# A helical minibinder on the strands of CheW

The starting design was a 93-residue minibinder that laid its first helix across the β-strands of the chemotaxis protein CheW from Alphaproteobacteria.

Target sequence: MNTDSEQVFNEYVTAMVGGQLFGLPIRRVQDVFLPDRLTKVPLASPEIGGLINLRGRIVTLVDLAYRLGLSRRSETSMAIGVELAGESYGLLIDSVGEVMNLDAAALERNPINLDPRLAAVSSGIYRLEEQLLLVLDVDRVLAIDTSAAAA

Starting binder: MDQRLRSIILKFRIKMYKFLQELEDDDDDDDDDGFSLRAYYRLLKIYYQYYRLLKEEVKEEGGEEFEEVEEFFKEVAKAFWERFLEKIKKRRQ

Predicted complex (target, then binder):
């Protein structure tokens, strides 16, 4: 099958959201920050968690737990900065975990019984010893229009 | 190249935030293990570890990447010393 196989590892920034472990490809991560320590922009949207000024850039905060139908586990929020189509977003999470190197060959397709809201934004899973790590598809998460989806 | 430098800085920021969180958790107990001079030494080791990783990727020191790492560490160190001094002041009453 594979005559010149070499182990290929993918790096992920890991995060807990609503009791579920996610992995974000490190190439998609622009920053990690504490939004509560940053100056709020007066035009912040109350529905999504607001707008902040991060070192001169306006960043839209996205409540990831809310979008995925998960319950927030922490009052103190951290955010993972991502970019799509030139726009900056901060994905609110409960906590950031270790940066993990995972064998690309161990990546599996989503289980058939995965919650549909999670399946919509998961591009695959890793089976860790104590839990599943869902690989978050940043584009799909940001493509969920909060105003339209909330209807 | 830019992505590799961004990756180093991201790992540094994550490591620092997690280290501070661990100190906060430990500091809430009856024990004095949280914010201490030994903890500060460990913080410095993390800073210098990542400073060297960045130096290996960038031929010139003093660029934007180094400034970002230095400024972030200054913020972390300031927060650390505020908590350390509060702890000492609270004990002396």
């Amino acid at each position: 099958m594979n005559t010149d196989s070499e182990q290929v590892f993918n790096e992920y920034v890991t995060a807990m959201v609503g009791g579920q472990l996610f992995g974000l490809p490190i190439r998609r991560v622009q920053d990690v920050f504490l939004p509560d320590r940053l100056t709020k922009v007066p035009l912040a949207s109350p529905e999504i968690g607001g707008l902040i000024n991060l070192r001169g850039r306006i960043v839209t905060l996205v409540d990831l737990a809310y979008r995925l139908g998960l319950s927030r586990r922490s009052e103190t929020s951290m955010a993972i900065g991502v970019e799509l189509a030139g726009e900056s977003y901060g994905l609110l999470i409960d906590s950031v975990g270790e940066v993990m190197n995972l064998d690309a060959a161990a990546l599996e397709r989503n289980p058939i019984n995965l919650d549909p809201r999670l399946a919509a934004v998961s591009s695959g899973i890793y089976r860790l010893e104590e839990q599943l790590l869902l690989v978050l598809d940043v584009d799909r998460v940001l493509a969920i229009d909060t105003s339209a989806a909330a209807a | 190249m830019d992505q590799r430098l961004r990756s180093i800085i991201l790992k540094f920021r994550i490591k620092m935030y997690k280290f501070l969180q661990e100190l906060e958790d430990d500091d809430d107990d009856d024990d004095d293990d949280g914010f201490s001079l030994r903890a500060y030494y460990r913080l410095l080791k993390i800073y210098y570890q990542y400073y060297r990783l960045l130096k290996e990727e960038v031929k010139e020191e003093g660029g934007e990447e180094f400034e970002e790492v230095e400024e972030f560490f200054k913020e972390v160190a300031k927060a650390f010393w505020e908590r350390f001094l509060e702890k000492i002041k609270k004990r002396r009453q």

Along that helix, L10, I14 and Y17 formed a stripe against a valine-rich surface of CheW. Beside it, binder K11 and R13 made salt bridges to target E11 and D31, respectively. Every structure and effect described here came from computational prediction of the interface, not from measurement.

Each variant was built from, and compared with, the best design so far, called the baseline. All substitutions were in the binder.

## The hydrophobic stripe

Variant 1 combined L10→Q and I14→V. L10 had touched target V29 and D31, and I14 target V13, V32 and V96. After these substitutions, the binder showed a loss in predicted affinity. It could not be placed reliably, perhaps because a polar amide and a shorter side chain together offered too little nonpolar surface.

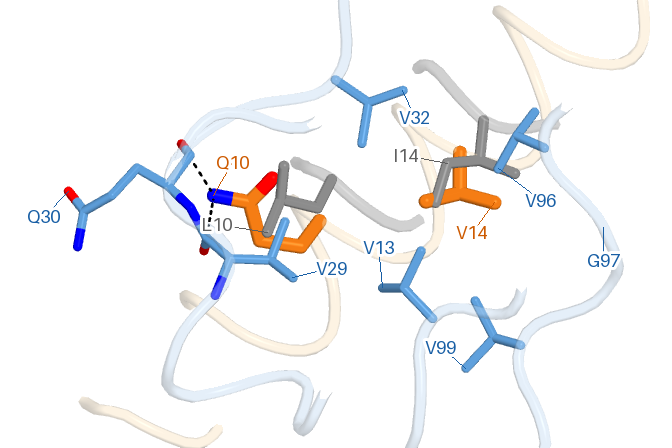
L10→Q and I14→V near target V13, V29, V32 and V96, with old side chains gray, new ones orange and target residues blue. Only one of the repeated predictions is pictured each time, with dashes for its possible hydrogen bonds; only those that persist from model to model count as bonds in the text.

Variant 2 paired I14→L, in the same valine cluster, with E75→N, at a helix 3 position lacking stable target contact. Predicted affinity diminished. No dependable binding mode emerged. Leucine's different branching may have fitted the cluster poorly, but neither substitution was tested alone.

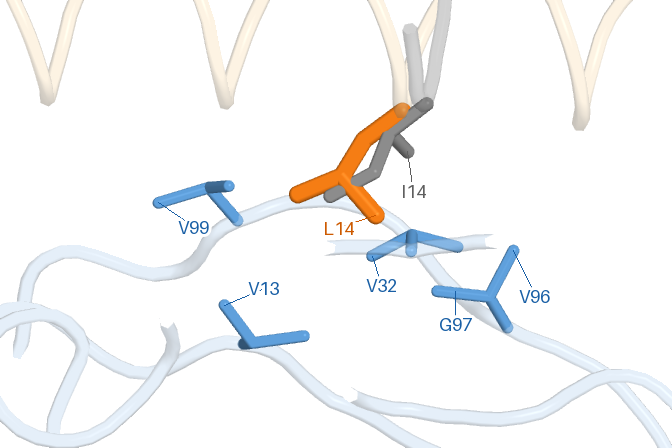
I14→L among target V13, V32, V96 and V99.

Variant 3 introduced L10→I, beside target V29 and D31, and Y17→L, whose ring had rested on target V32, F33, L34 and M78. The prediction was enhanced binding, and both were carried forward. L17 kept the tyrosine's partners, I10 added target I26 and V32, and binder K18 gained a salt bridge to target E98. Isoleucine's shape plausibly suited the patch better, although credit belonged to the pair.

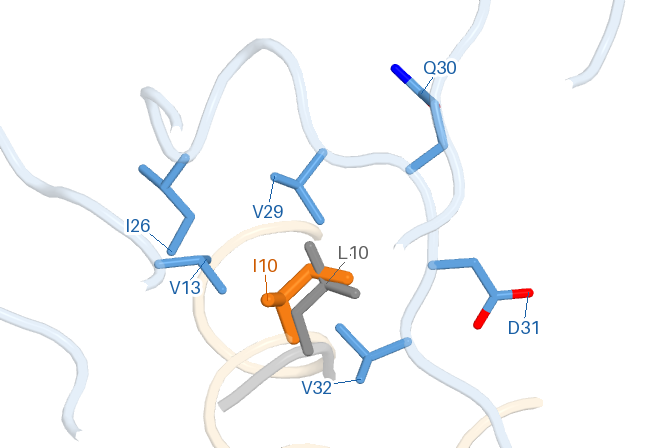
L10→I beside target I26, V29, D31 and V32.

Variant 4 returned to I14→V, against target V13, V32 and V96, now with I46→V in helix 2, which had no lasting target contact. For this pair, modelled binding was higher, and it became the baseline. V14 lay against target V96 and V99. A smaller hydrophobic residue may have let the helix settle better, suggesting that variant 1 had suffered from its glutamine or its different background.

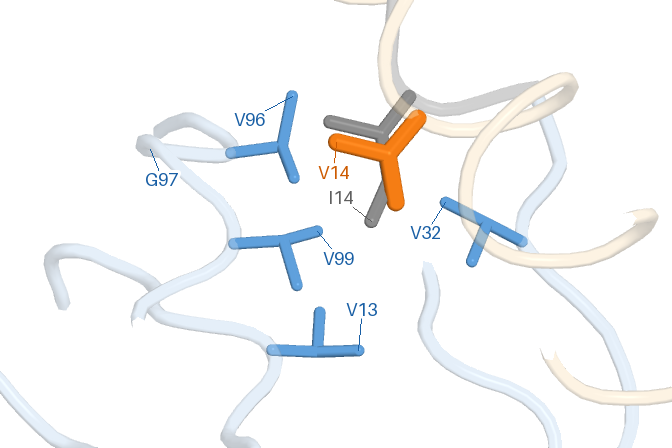
I14→V near target V13, V32, V96 and V99.

## The charged flank

Variant 5 carried R13→N and R83→K. R13 had paired with target D31 while lying near the like-charged target R55, and R83, in helix 3, had been close to target R37. The substitutions brought a large loss in predicted affinity and left the binder's position uncertain. Neutral asparagine could not keep the salt bridge, making it the likelier cause.

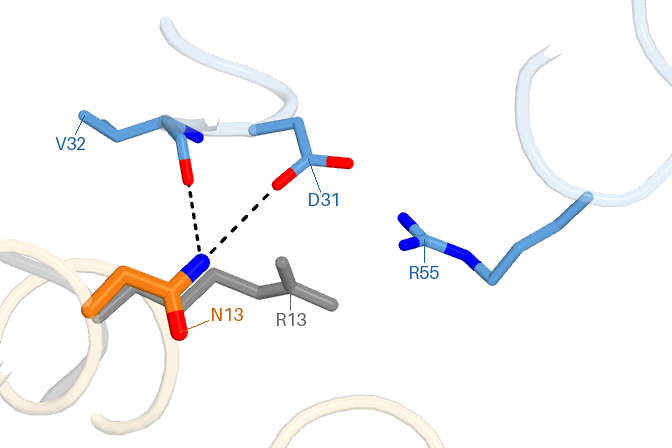
R13→N near target D31, V32 and R55.

Variant 6 changed helix 3 with E82→D and R83→Y. E82 had formed a salt bridge with target R37, which R83 also approached. Computed affinity fell sharply, and no reliable complex was obtained. Aspartate may have been too short to reach the target arginine, or the tyrosine ring hard to accommodate.

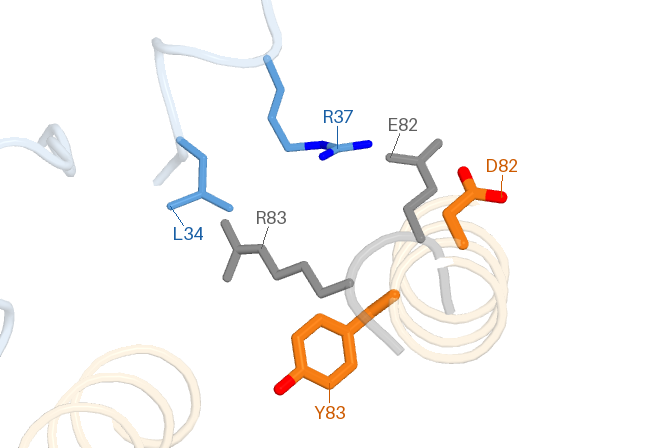
E82→D and R83→Y, superimposed on the earlier pose, near target L34 and R37.

Variant 7 made R13→L alone, replacing the partner of target D31. The prediction was greatly reduced binding, with no well-defined pose. This single substitution suggested that position 13 needed a long, positively charged side chain, for which hydrophobic bulk was no substitute.

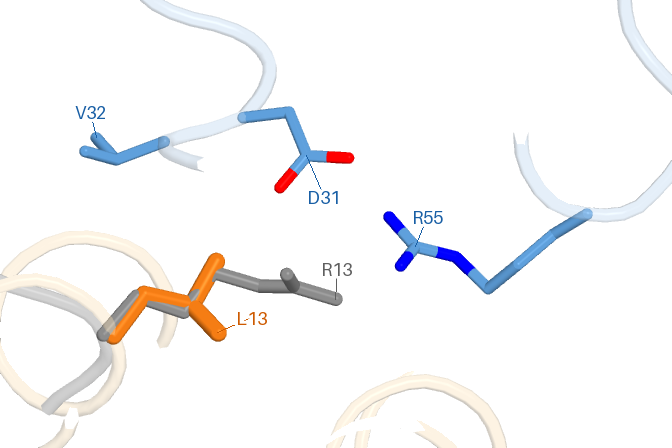
R13→L beside target D31, V32 and R55.

## The stripe and its borders

Variant 8 made I10→T, where isoleucine had contacted target I26, V29, Q30 and D31. For this substitution, predicted binding was lower. Threonine retained only target I26 and V29. It shared isoleucine's β-branching but was smaller and more polar, so branching alone was apparently insufficient.

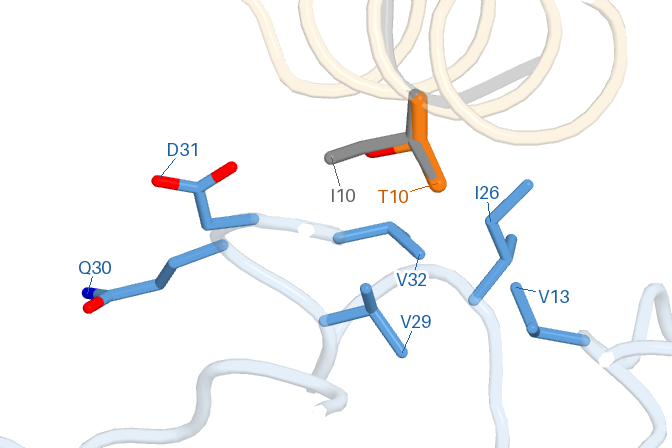
I10→T near target I26, V29, Q30 and D31.

Variant 9 put I10→H into the same patch, together with E75→W. In this baseline, E75 had a salt bridge to target R55. After both changes, the binder showed a large loss in expected affinity and could not be confidently positioned. A polar ring in the stripe and the removal of a charge pair could each have contributed.

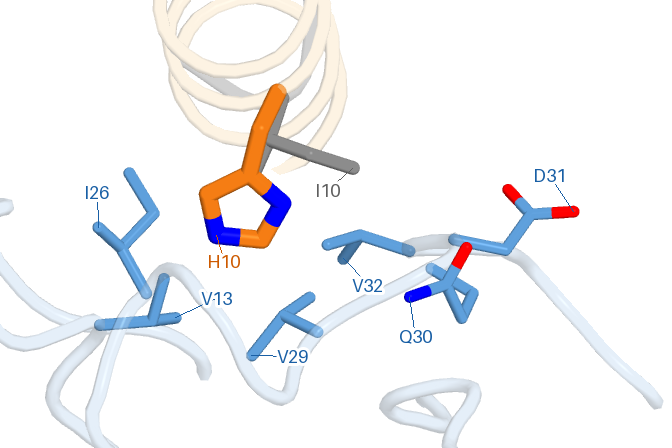
I10→H, superimposed on the earlier pose, near target I26, V29 and V32.

Variant 10 introduced L17→W and K18→Y. L17 had touched target V32, F33 and L34, while K18 had run along target V96, G97 and E98, pairing with the glutamate. Predicted affinity was greatly diminished. W17 added contact with target M78 and a hydrogen bond to the target V32 backbone, but Y18 lost target V96 and the salt bridge. Two bulky rings may have seated the helix poorly despite the added contacts.

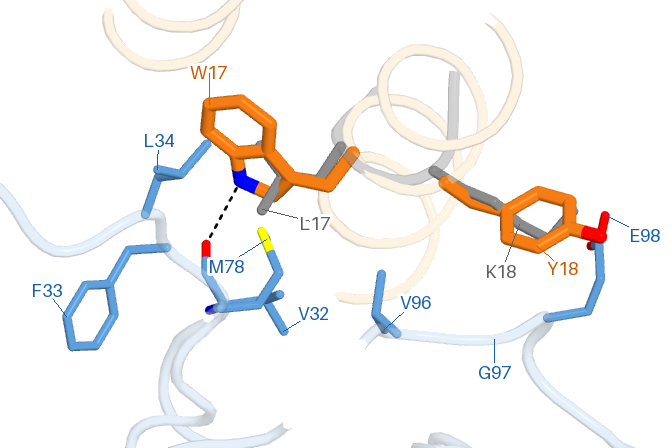
L17→W and K18→Y near target V32, F33, L34, M78 and E98.

Variant 11 made S7→E, where serine had only grazed target I26. The prediction was enhanced binding, and E7 joined the baseline. The glutamate leaned on target I26, although it approached the like-charged target E11, and binder Q3 lost its packing against target R27. The longer side chain's contact presumably outweighed these costs.

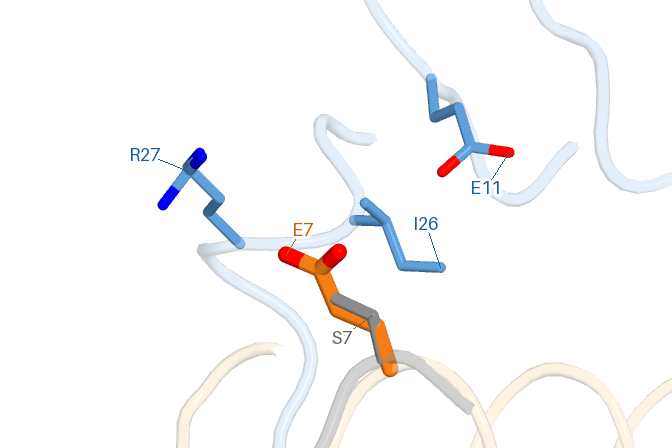
S7→E near target E11, I26 and R27.

Variant 12 combined R13→I, at the salt bridge to target D31, with A79→Q, where helix 3 had touched target R37. For this pair, modelled binding was far lower. I13 met target V32, and binder Q79 and R6 hydrogen-bonded to target R55 and Q30, respectively. However, I10 lost target V32, and L17 lost target F33 and M78. The new bonds apparently could not offset the missing salt bridge and looser stripe.

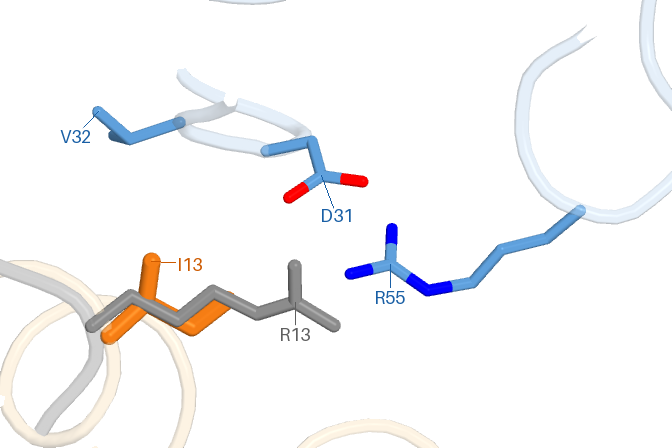
R13→I beside target D31, V32 and R55.

Variant 13 carried I10→T and L17→D. I10 had covered target I26 and V29 through V32, and L17 target V32 through L34 and M78. The substitutions produced a large loss in predicted affinity. The binder adopted another pose, in which neither new residue held a contact. The stripe had probably become too polar, since burying aspartate against nonpolar residues is costly.

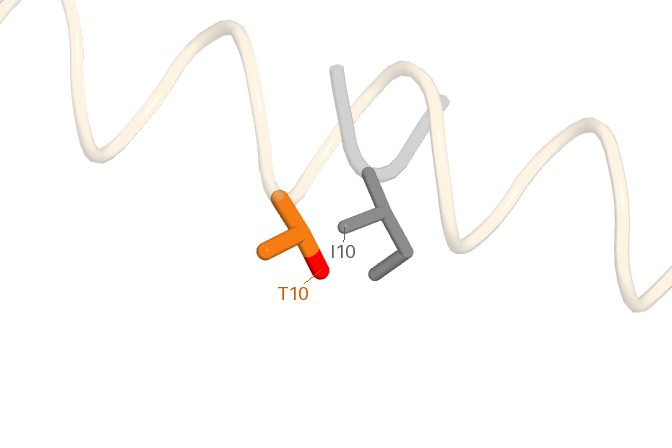
I10→T, with the earlier binder superimposed on the variant's pose and no target residue near enough to draw.

Variant 14 made R13→K and K18→M, replacing the salt-bridge partners of target D31 and E98, respectively. Predicted affinity improved, and both were kept. K13 preserved its bridge and touched target V32, while M18 still lay along target V96, G97 and E98. Elsewhere, binder R6 hydrogen-bonded to the target Q30 backbone, binder E68 paired with target R55 while nearing the like-charged target D31, and L17 lost target F33. Positive charge thus seemed important at position 13 but dispensable at 18.

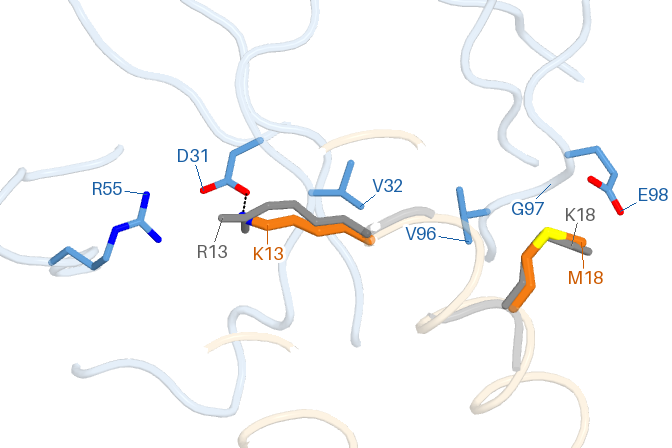
R13→K and K18→M near target D31, V32, V96 and E98.

## The rim and supporting helices

Variant 15 made F72→E in helix 3, where the ring had brushed target V32 and F33. The prediction was reduced binding. E72 found no stable partner. Binder K15 gained a salt bridge to target E98 and binder R83 reached target L34, but R6 lost its hydrogen bond and K13 its contact with target V32. The phenylalanine may have braced the neighbouring interface.

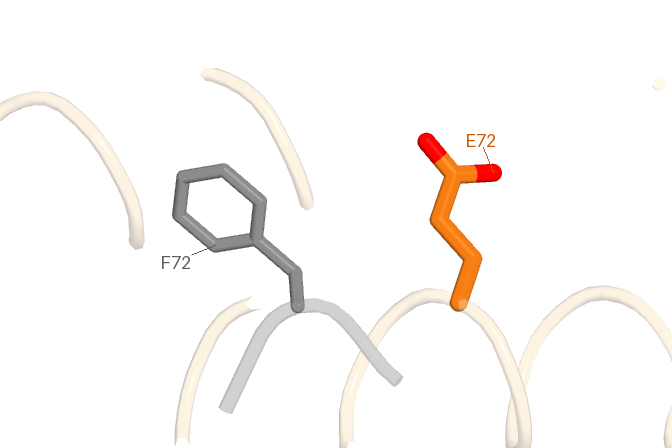
F72→E, with the earlier binder superimposed on the variant's pose and no target residue near enough to draw.

Variant 16 combined Y47→L and R52→K in helix 2, neither of which had consistently touched CheW. For this pair, computed binding was lower. The new residues also stayed off the target, while binder K15 gained a salt bridge to target E98. The contacts did not explain the decline.

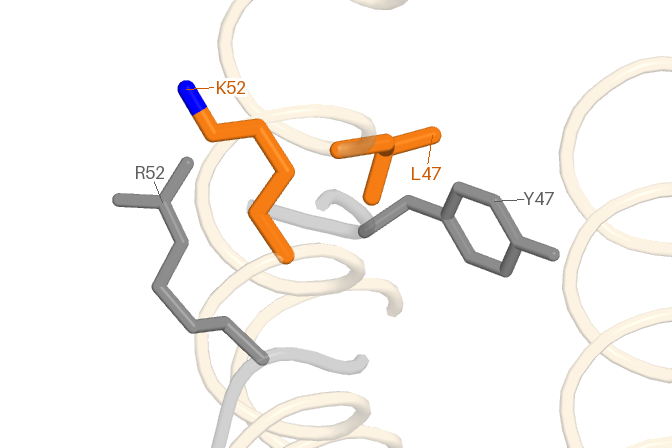
Y47→L and R52→K, with no target residue near enough to draw.

Variant 17 paired Q3→E with F72→L. Q3 had skimmed target I26 and R27, and F72 target V32 and F33. After these substitutions, the binder showed a large loss in predicted affinity. Neither new residue maintained contact, and binder R6, I10 and E82 lost interactions with target Q30, V32 and R37, respectively. This again fitted a bracing role for F72, though Q3→E may have contributed.

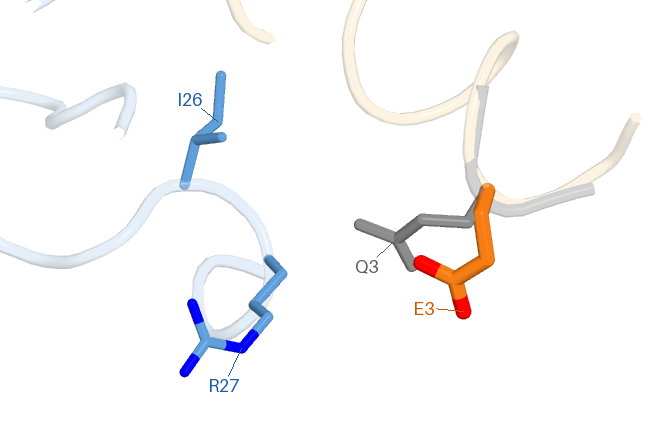
Q3→E near target I26 and R27.

## The whole interface

The best design was variant 14, predicted to bind far better than the start. It carried S7→E, L10→I, R13→K, I14→V, Y17→L, K18→M and I46→V.

Final binder: MDQRLREIIIKFKVKMLMFLQELEDDDDDDDDDGFSLRAYYRLLKVYYQYYRLLKEEVKEEGGEEFEEVEEFFKEVAKAFWERFLEKIKKRRQ

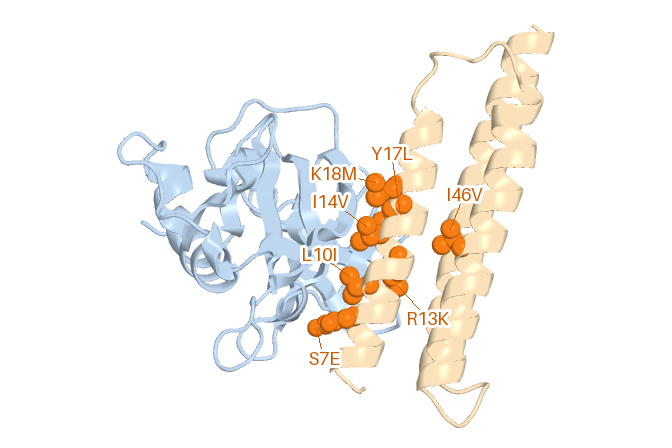
The final complex, with CheW pale blue, the binder pale orange and side chains that differ from the start as orange spheres.

The predictions favored an interface carried by moderately sized nonpolar side chains on helix 1: isoleucine at 10 against target I26, V29 and V32, valine at 14 against target V96 and V99, leucine at 17 against target V32, L34 and M78, and flexible methionine at 18 along target V96 to E98. These arrived in paired substitutions, so their individual benefits remained uncertain. Around them, the predictions favored lysine or arginine at 13 for target D31 and glutamate at 7 against target I26, with binder E68 and E82 meeting target R55 and R37.

The clearest things to avoid, by prediction, were an uncharged residue at 13, a polar one at 10 and replacement of F72, despite its marginal contact. Variants with aspartate at 17, aromatic rings at both 17 and 18, or a shortened acid at 82 beside tyrosine at 83 were also disfavored.